# Mutating a nanobody against a dinitrogenase iron-molybdenum cofactor biosynthesis protein

The target was the dinitrogenase iron-molybdenum cofactor biosynthesis protein from Methanosarcinales.

Target sequence: MKICATAESDNLDAAVAQHFGKSPYFIFVDSVTMEWEVVENPADRTEKGAGMQVAPILIERDVDLLITGKVGTNTSQILATAEIKVVQGVTGSVREALEEHKKMWTE

Starting nanobody, numbered sequentially along the chain: EVQLVESGGGQVETGGSLRLSCQASGSPLSRYYVAWFRQRPGKEREFVATINPDGSSTTYGSSVKGRFTISRDNAKSTVYLQMNSLKPEDTAVYYCYAVRKRLSSWGQGTQVTVSS

Predicted starting complex, target first:
């Protein structure tokens, strides 16, 4: 399973960012290997539609699960269409969030 | 598999209008969310507009709201972007993007140039 978490800084101990499209960083995690990669948000974070600008990045990386604070309505609809599960309302560190949601991707 | 071809780009004066088309082949667009994105010179690709599969819901980027209209004709497998009151800042390559389940596709883009 491929996981994306929004992050306030460039490591797993970062706080989960509270707005998907305006997040400074995205951390992509492979749930099997637990290898992870950080991508700095390329969007203009001051613009409306930043979440829509970022959504193709997640889709093209075959993300299965997004962990974040909040996602805008349009962005939520396109992510759902692409079969990306979204966990909203997440707080704490990315590391903690990954551990708390591990049951969603383990069998 | 869907293939997208944009058309309708070109050069126009400030204040002018253009209509872009995104035509699908290989699969009908009627089941796809469709969006227009644009890439201005030296900038990252940015969101312009989106329309849901039956056309009942549309959303626009703040810089184009009130000037651009996205629409679809599912019988023709075509999505349109009507661009009115064009400004030099609207100069960009415009891309069509379609999403359905785990499938997504980008068009090749069409150039729009707005001269002052």
């Amino acid at each position: 399973m491929k996981i994306c978490a929004t992050a306030e800084s460039d490591n797993l101990d970062a706080a989960v960012a509270q707005h998907f499209g305006k997040s400074p960083y995205f951390i992509f995690v492979d749930s099997v290997t637990m290898e992870w990669e950080v991508v700095e948000n390329p969007a203009d974070r001051t613009e409306k539609g930043a979440g829509m600008q970022v959504a193709p990045i997640l889709i093209e990386r075959d993300v299965d699960l997004l962990i974040t604070g909040k996602v805008g309505t349009n962005t939520s609809q396109i992510l759902a269409t692409a079969e990306i599960k979204v966990v909203q309302g997440v707080t704490g560190s990315v590391r903690e969030a990954l551990e708390e949601h591990k049951k969603m991707w383990t069998e | 598999e869907v293939q997208l071809v944009e058309s309708g780009g070109g050069q126009v004066e400030t204040g002018g209008s253009l209509r872009l088309s995104c035509q699908a082949s290989g699969s009908p667009l009627s089941r796809y969310y469709v969006a227009w994105f644009r890439q201005r010179p030296g900038k990252e690709r940015e969101f312009v507009a989106t329309i849901n599969p039956d056309g009942s819901s549309t959303t626009y980027g703040s810089s184009v709201k009130g000037r651009f209209t996205i629409s679809r004709d599912n019988a023709k497998s075509t999505v349109y972007l009507q661009m009115n009151s064009l400004k030099p800042e609207d100069t960009a390559v415009y891309y069509c993007y379609a999403v359905r389940k785990r499938l997504s596709s980008w068009g090749q883009g069409t150039q729009v140039t707005v001269s002052s």

All structures and binding changes here were computational predictions, and none was checked by measurement.

## Y97K

The Y97K change was predicted to hurt binding severely. Binder Y97, in CDR3, had rested against P56 on a target helix, and with lysine there the nanobody could not be placed reliably. Aromatic rings stack well against proline, so a flexible, charged side chain was probably a poor substitute. The starting design remained the running best.

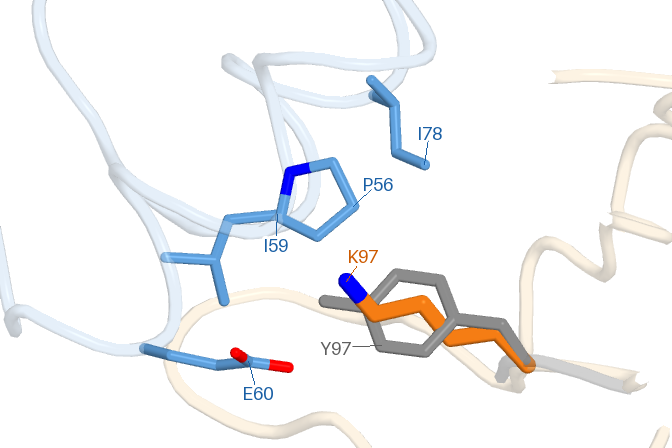
Y97K laid onto the earlier pose, with the old side chain in gray, the new one in orange and target P56, I59, E60 and I78 in blue. Only one of the repeated predictions is pictured each time, with dashes for its possible hydrogen bonds; a bond that most other predictions lack is treated as absent in the text.

## Y33G+T50A

Y33G+T50A was a predicted loss for binding. In CDR1, Y33 had covered target Q77 and T81, whereas glycine only grazed T81. In CDR2, T50A exchanged a faint contact with target M52 for one with T81. Binder T59 and W106 also lost their packing, although R102 gained a salt bridge to target D62. Lost bulk was a plausible cause, but neither mutation was tested alone.

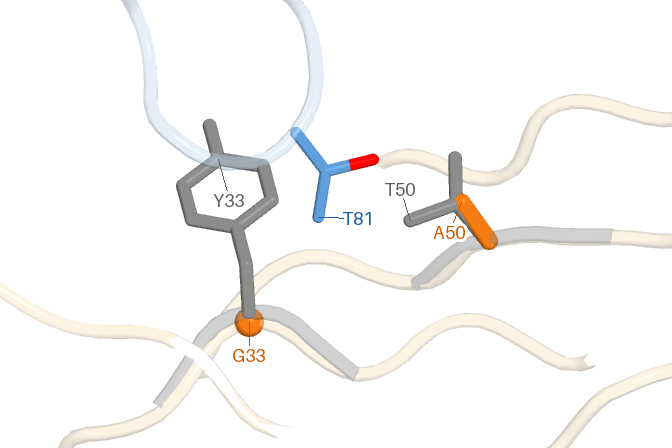
Y33G+T50A near target T81, with the old binder laid onto the new pose.

## Y97F

With Y97F, computed binding was essentially unaffected. Phenylalanine kept the contact with target P56 and reached I59, while binder W106 slipped off P56. This suggested that the ring mattered here and the hydroxyl was dispensable.

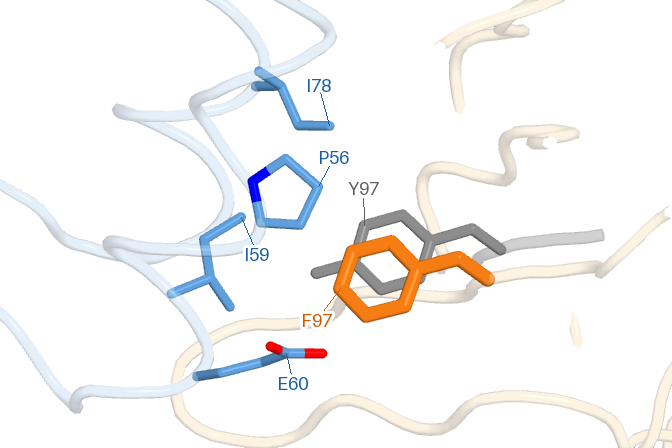
Y97F with target P56, I59, E60 and I78.

## Y97W+S104D

The Y97W+S104D substitutions were about neutral for predicted affinity. The larger ring spread across target P56, I59 and I78, but binder V99 lost contact with target A82. In CDR3, D104 lay against target I59 and E60, bringing like charges together. Added packing and repulsion may have cancelled out.

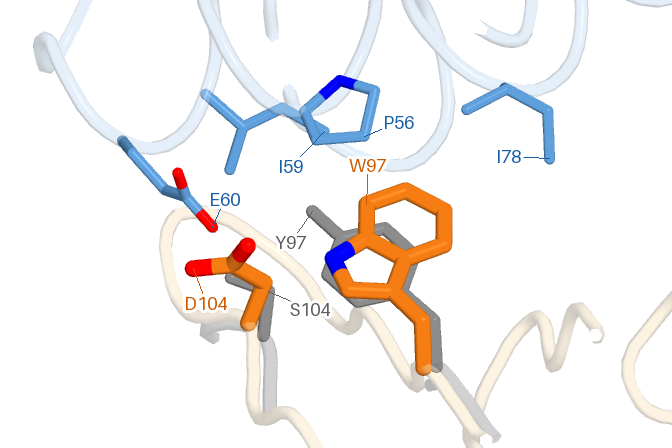
Y97W+S104D beside target P56, I59, E60 and I78.

## R100W+K101R

The R100W+K101R change was neutral for modelled binding. In CDR3, W100 leaned on target T81, which arginine had only skimmed. Binder R101 preserved the backbone-to-backbone hydrogen bond with T81 and added a salt bridge to target E83. Such bridges often gain little when exposed to water, which might explain the flat result.

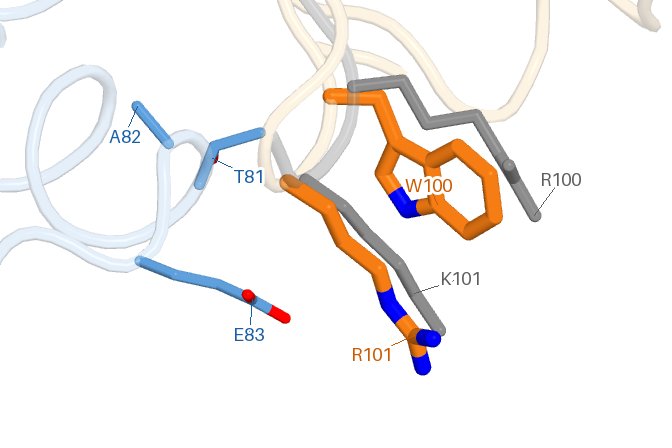
R100W+K101R with target T81, A82 and E83.

## Y97N

Y97N was a large loss for predicted binding. The ring against target P56 was gone, and no trustworthy binding arrangement emerged. Since asparagine is uncharged, charge alone seemed unlikely to explain the lysine result. Both mutants lacked the broad nonpolar face of an aromatic residue.

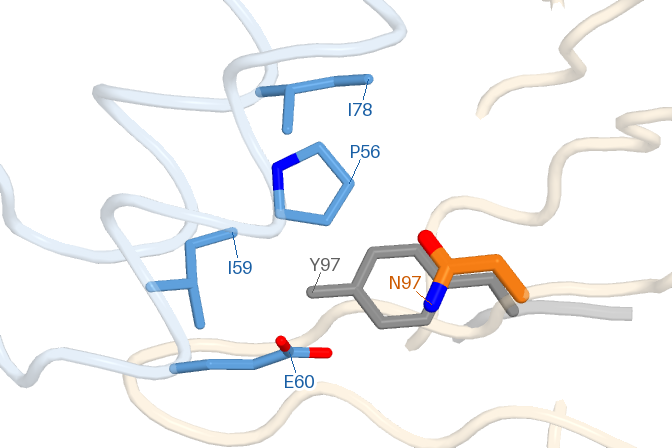
Y97N near target P56, I59, E60 and I78.

## R100W

With R100W alone, predicted binding hardly moved. Like the arginine it replaced, tryptophan made only glancing contact with target T81, as would fit a position at the rim of the interface.

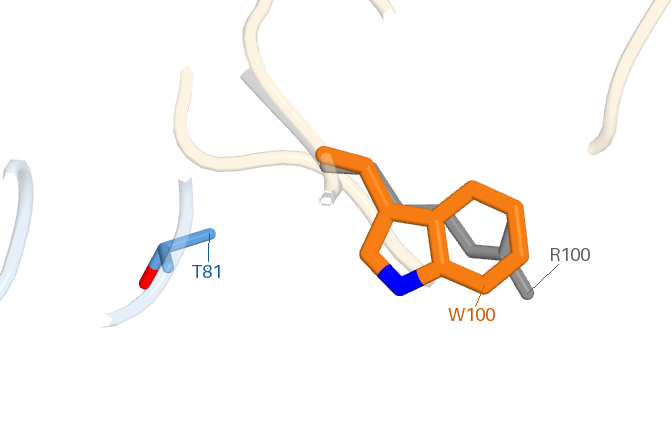
R100W beside target T81.

## Y97R+R102D

The Y97R+R102D substitutions sharply reduced predicted affinity, leaving no dependable model of the complex. The binder lost its ring against target P56, and an acid replaced CDR3 R102, the salt-bridge partner of target D64. Earlier mutants suggested that losing the ring was enough, so the cost of the charge reversal stayed unknown.

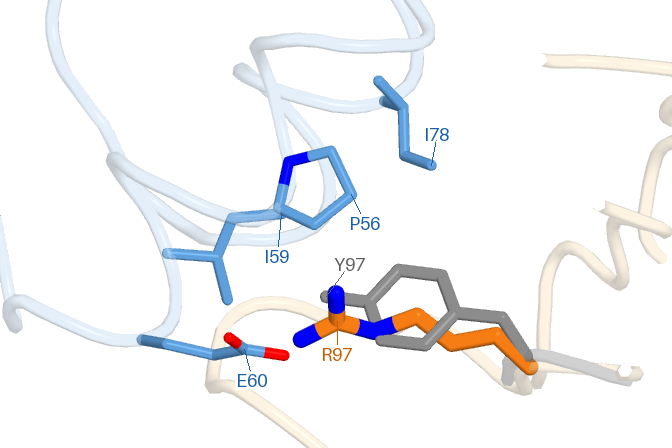
Y97R laid onto the earlier pose, with target P56, I59, E60 and I78.

## T59D

The T59D change was predicted to help binding. In CDR2, threonine had simply rested against target N74, while aspartate kept that contact and added a hydrogen bond. A carboxylate is a good acceptor for an asparagine amide, which offered a likely explanation. Elsewhere, binder Y33 gained a hydrogen bond to target Q77, and framework F37 and F47 met target Q53 and G49, respectively. This mutant replaced the starting design as the running best.

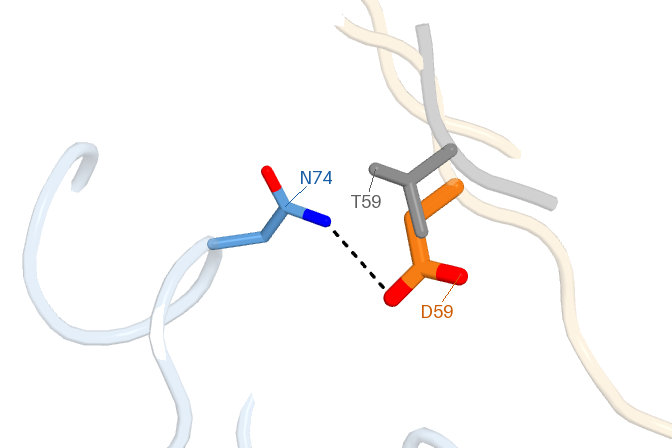
T59D with target N74.

## Y33F

Y33F, added to T59D, was binding-neutral in the prediction. Phenylalanine gave up the hydrogen bond to target Q77 but still lay across Q77, I78 and T81. That bond therefore seemed to contribute little, and probably did not account for the T59D gain.

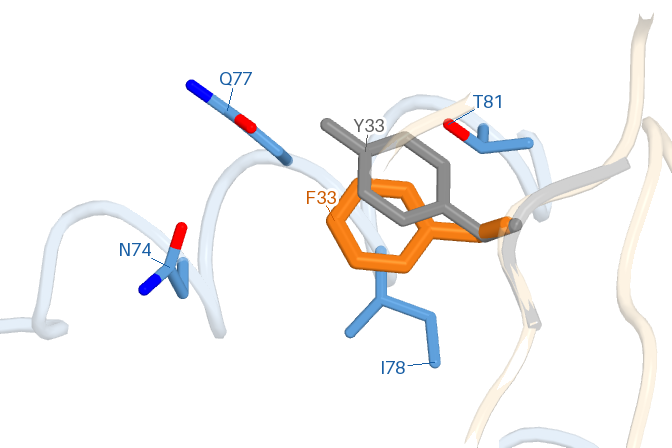
Y33F near target N74, Q77, I78 and T81.

## S57Y+K101Y

With S57Y+K101Y, modelled binding suffered. In CDR2, Y57 hydrogen-bonded to target N74 as serine had, and added packing against N74 and Q77. Binder Y101 retained the backbone bond to target T81 and the contact with E83. However, binder F37 lost its packing against target Q53, as did R102 against target E83. Removing a positive charge beside E83 may have hurt, but the two tyrosines were not tested separately.

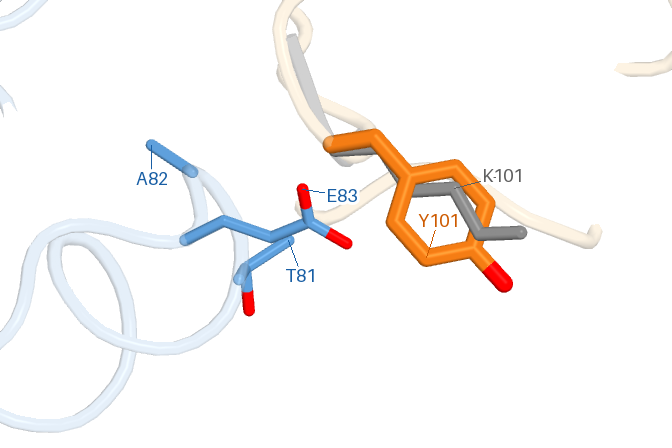
K101Y with target T81, A82 and E83.

## R102V+S104A

The R102V+S104A substitutions reduced computed affinity. Binder R102 had formed a salt bridge with target D64 and hydrogen bonds to the backbone of V63 and E83. Valine, short and nonpolar, merely brushed E83. Binder position 104 made little contact as either serine or alanine, so the missing arginine was the likelier cause, though it was not isolated.

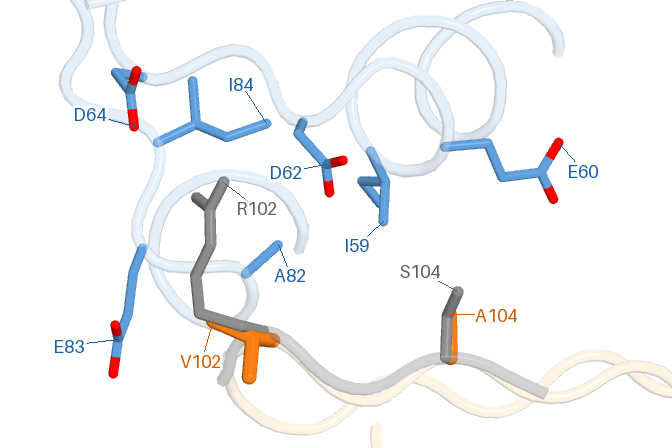
R102V+S104A with target residues including I59, E60, D64 and E83.

## R100W+S104H

The R100W+S104H change helped predicted binding. Histidine settled against target I59 and E60, which serine had scarcely reached. Binder W100 still only skimmed target T81, and R102 lost its packing against target E83.

R100W had been neutral in the starting design, which pointed to S104H, although a joint effect remained possible. Histidine plausibly filled the space without the repulsion that aspartate brought. Both mutations were carried forward, making T59D+R100W+S104H the running best.

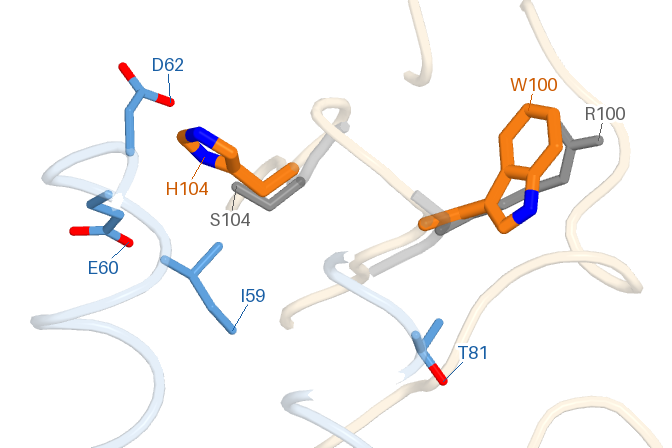
R100W+S104H beside target I59, E60, D62 and T81.

## Y33W

Y33W was predicted to be binding-neutral. In the running best, Y33 contacted target I78 and T81. Tryptophan extended this to N74 and Q77 and hydrogen-bonded to T81. Binder Y97 gained a hydrogen bond to target E60, but W106 lost contact with target P56, perhaps offsetting the larger footprint.

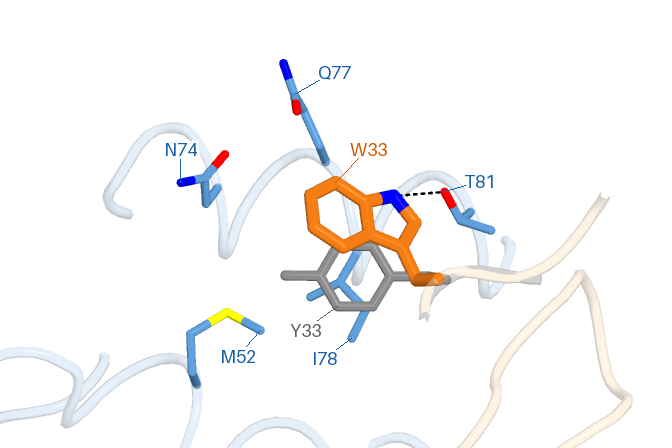
Y33W with target M52, N74, Q77, I78 and T81.

## N52T+W100Y

With N52T+W100Y, computed binding stayed about the same. In CDR2, N52 had made no consistent contact, and threonine only just reached target Q77. Binder Y100 grazed target T81 as tryptophan had. Both positions appeared too peripheral for these swaps to matter.

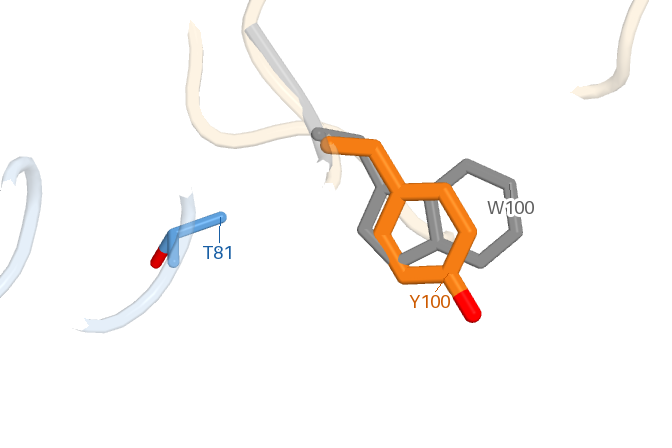
W100Y near target T81.

## Y33L

The Y33L substitution enhanced predicted affinity and joined the running best. Leucine kept the contacts with target I78 and T81 and added Q77. Binder F37 picked up target M52 and Y97 hydrogen-bonded to target E60, while binder S57 lost its bond to target N74.

A compact, branched side chain may have seated better on this helix than a ring. Still, phenylalanine had touched the same residues without benefit, so the contacts did not fully explain the gain.

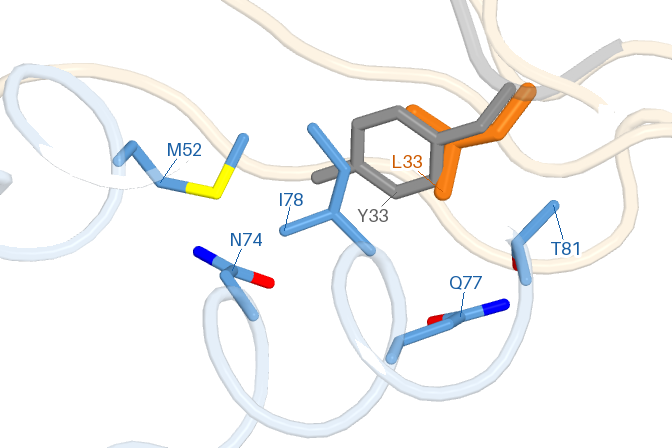
Y33L with target M52, N74, Q77, I78 and T81.

## Y33L+T59D+R100W+S104H

The best design overall carried these four mutations. It was predicted to bind far better than the start, with a confidently modelled interface.

Final sequence: EVQLVESGGGQVETGGSLRLSCQASGSPLSRYLVAWFRQRPGKEREFVATINPDGSSTDYGSSVKGRFTISRDNAKSTVYLQMNSLKPEDTAVYYCYAVWKRLHSWGQGTQVTVSS

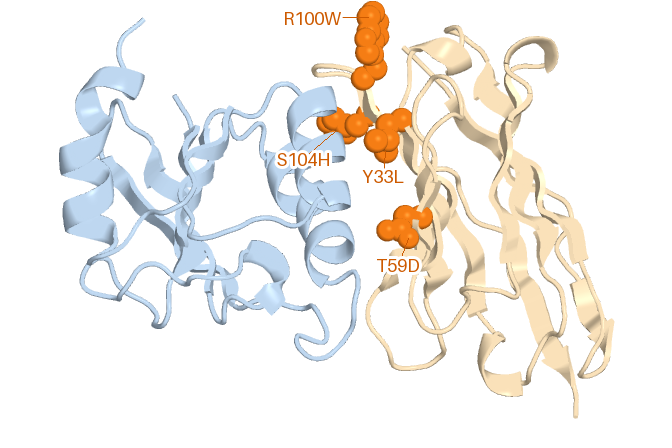
The final complex, with the target in pale blue, the binder in pale orange and the side chains changed by Y33L+T59D+R100W+S104H as orange spheres.

## What the predictions favored for this target

The clearest preference was for an aromatic ring at binder position 97, against target P56. Framework F37, F47 and W106 and CDR3 V99 covered the target's nonpolar surface around M52, P56, I59 and I78, although none was mutated. At binder position 33, leucine was favored over aromatics against target Q77, I78 and T81.

Among polar contacts, the predictions favored binder D59, which hydrogen-bonded to target N74 and, in the final model, formed a salt bridge with target K48. Paired mutations also supported histidine at 104 against target I59 and E60, arginine at 102 facing target D64, and, more tentatively, a positive residue at 101 beside target E83. Binder position 100 tolerated arginine, tryptophan and tyrosine.

The main thing to avoid was a charged or small polar residue at binder position 97. The predictions also argued against shrinking 33 and 50 together, stripping positive charge from CDR3 near the target's acidic loops, and assuming that a bigger side chain with more contacts must bind better.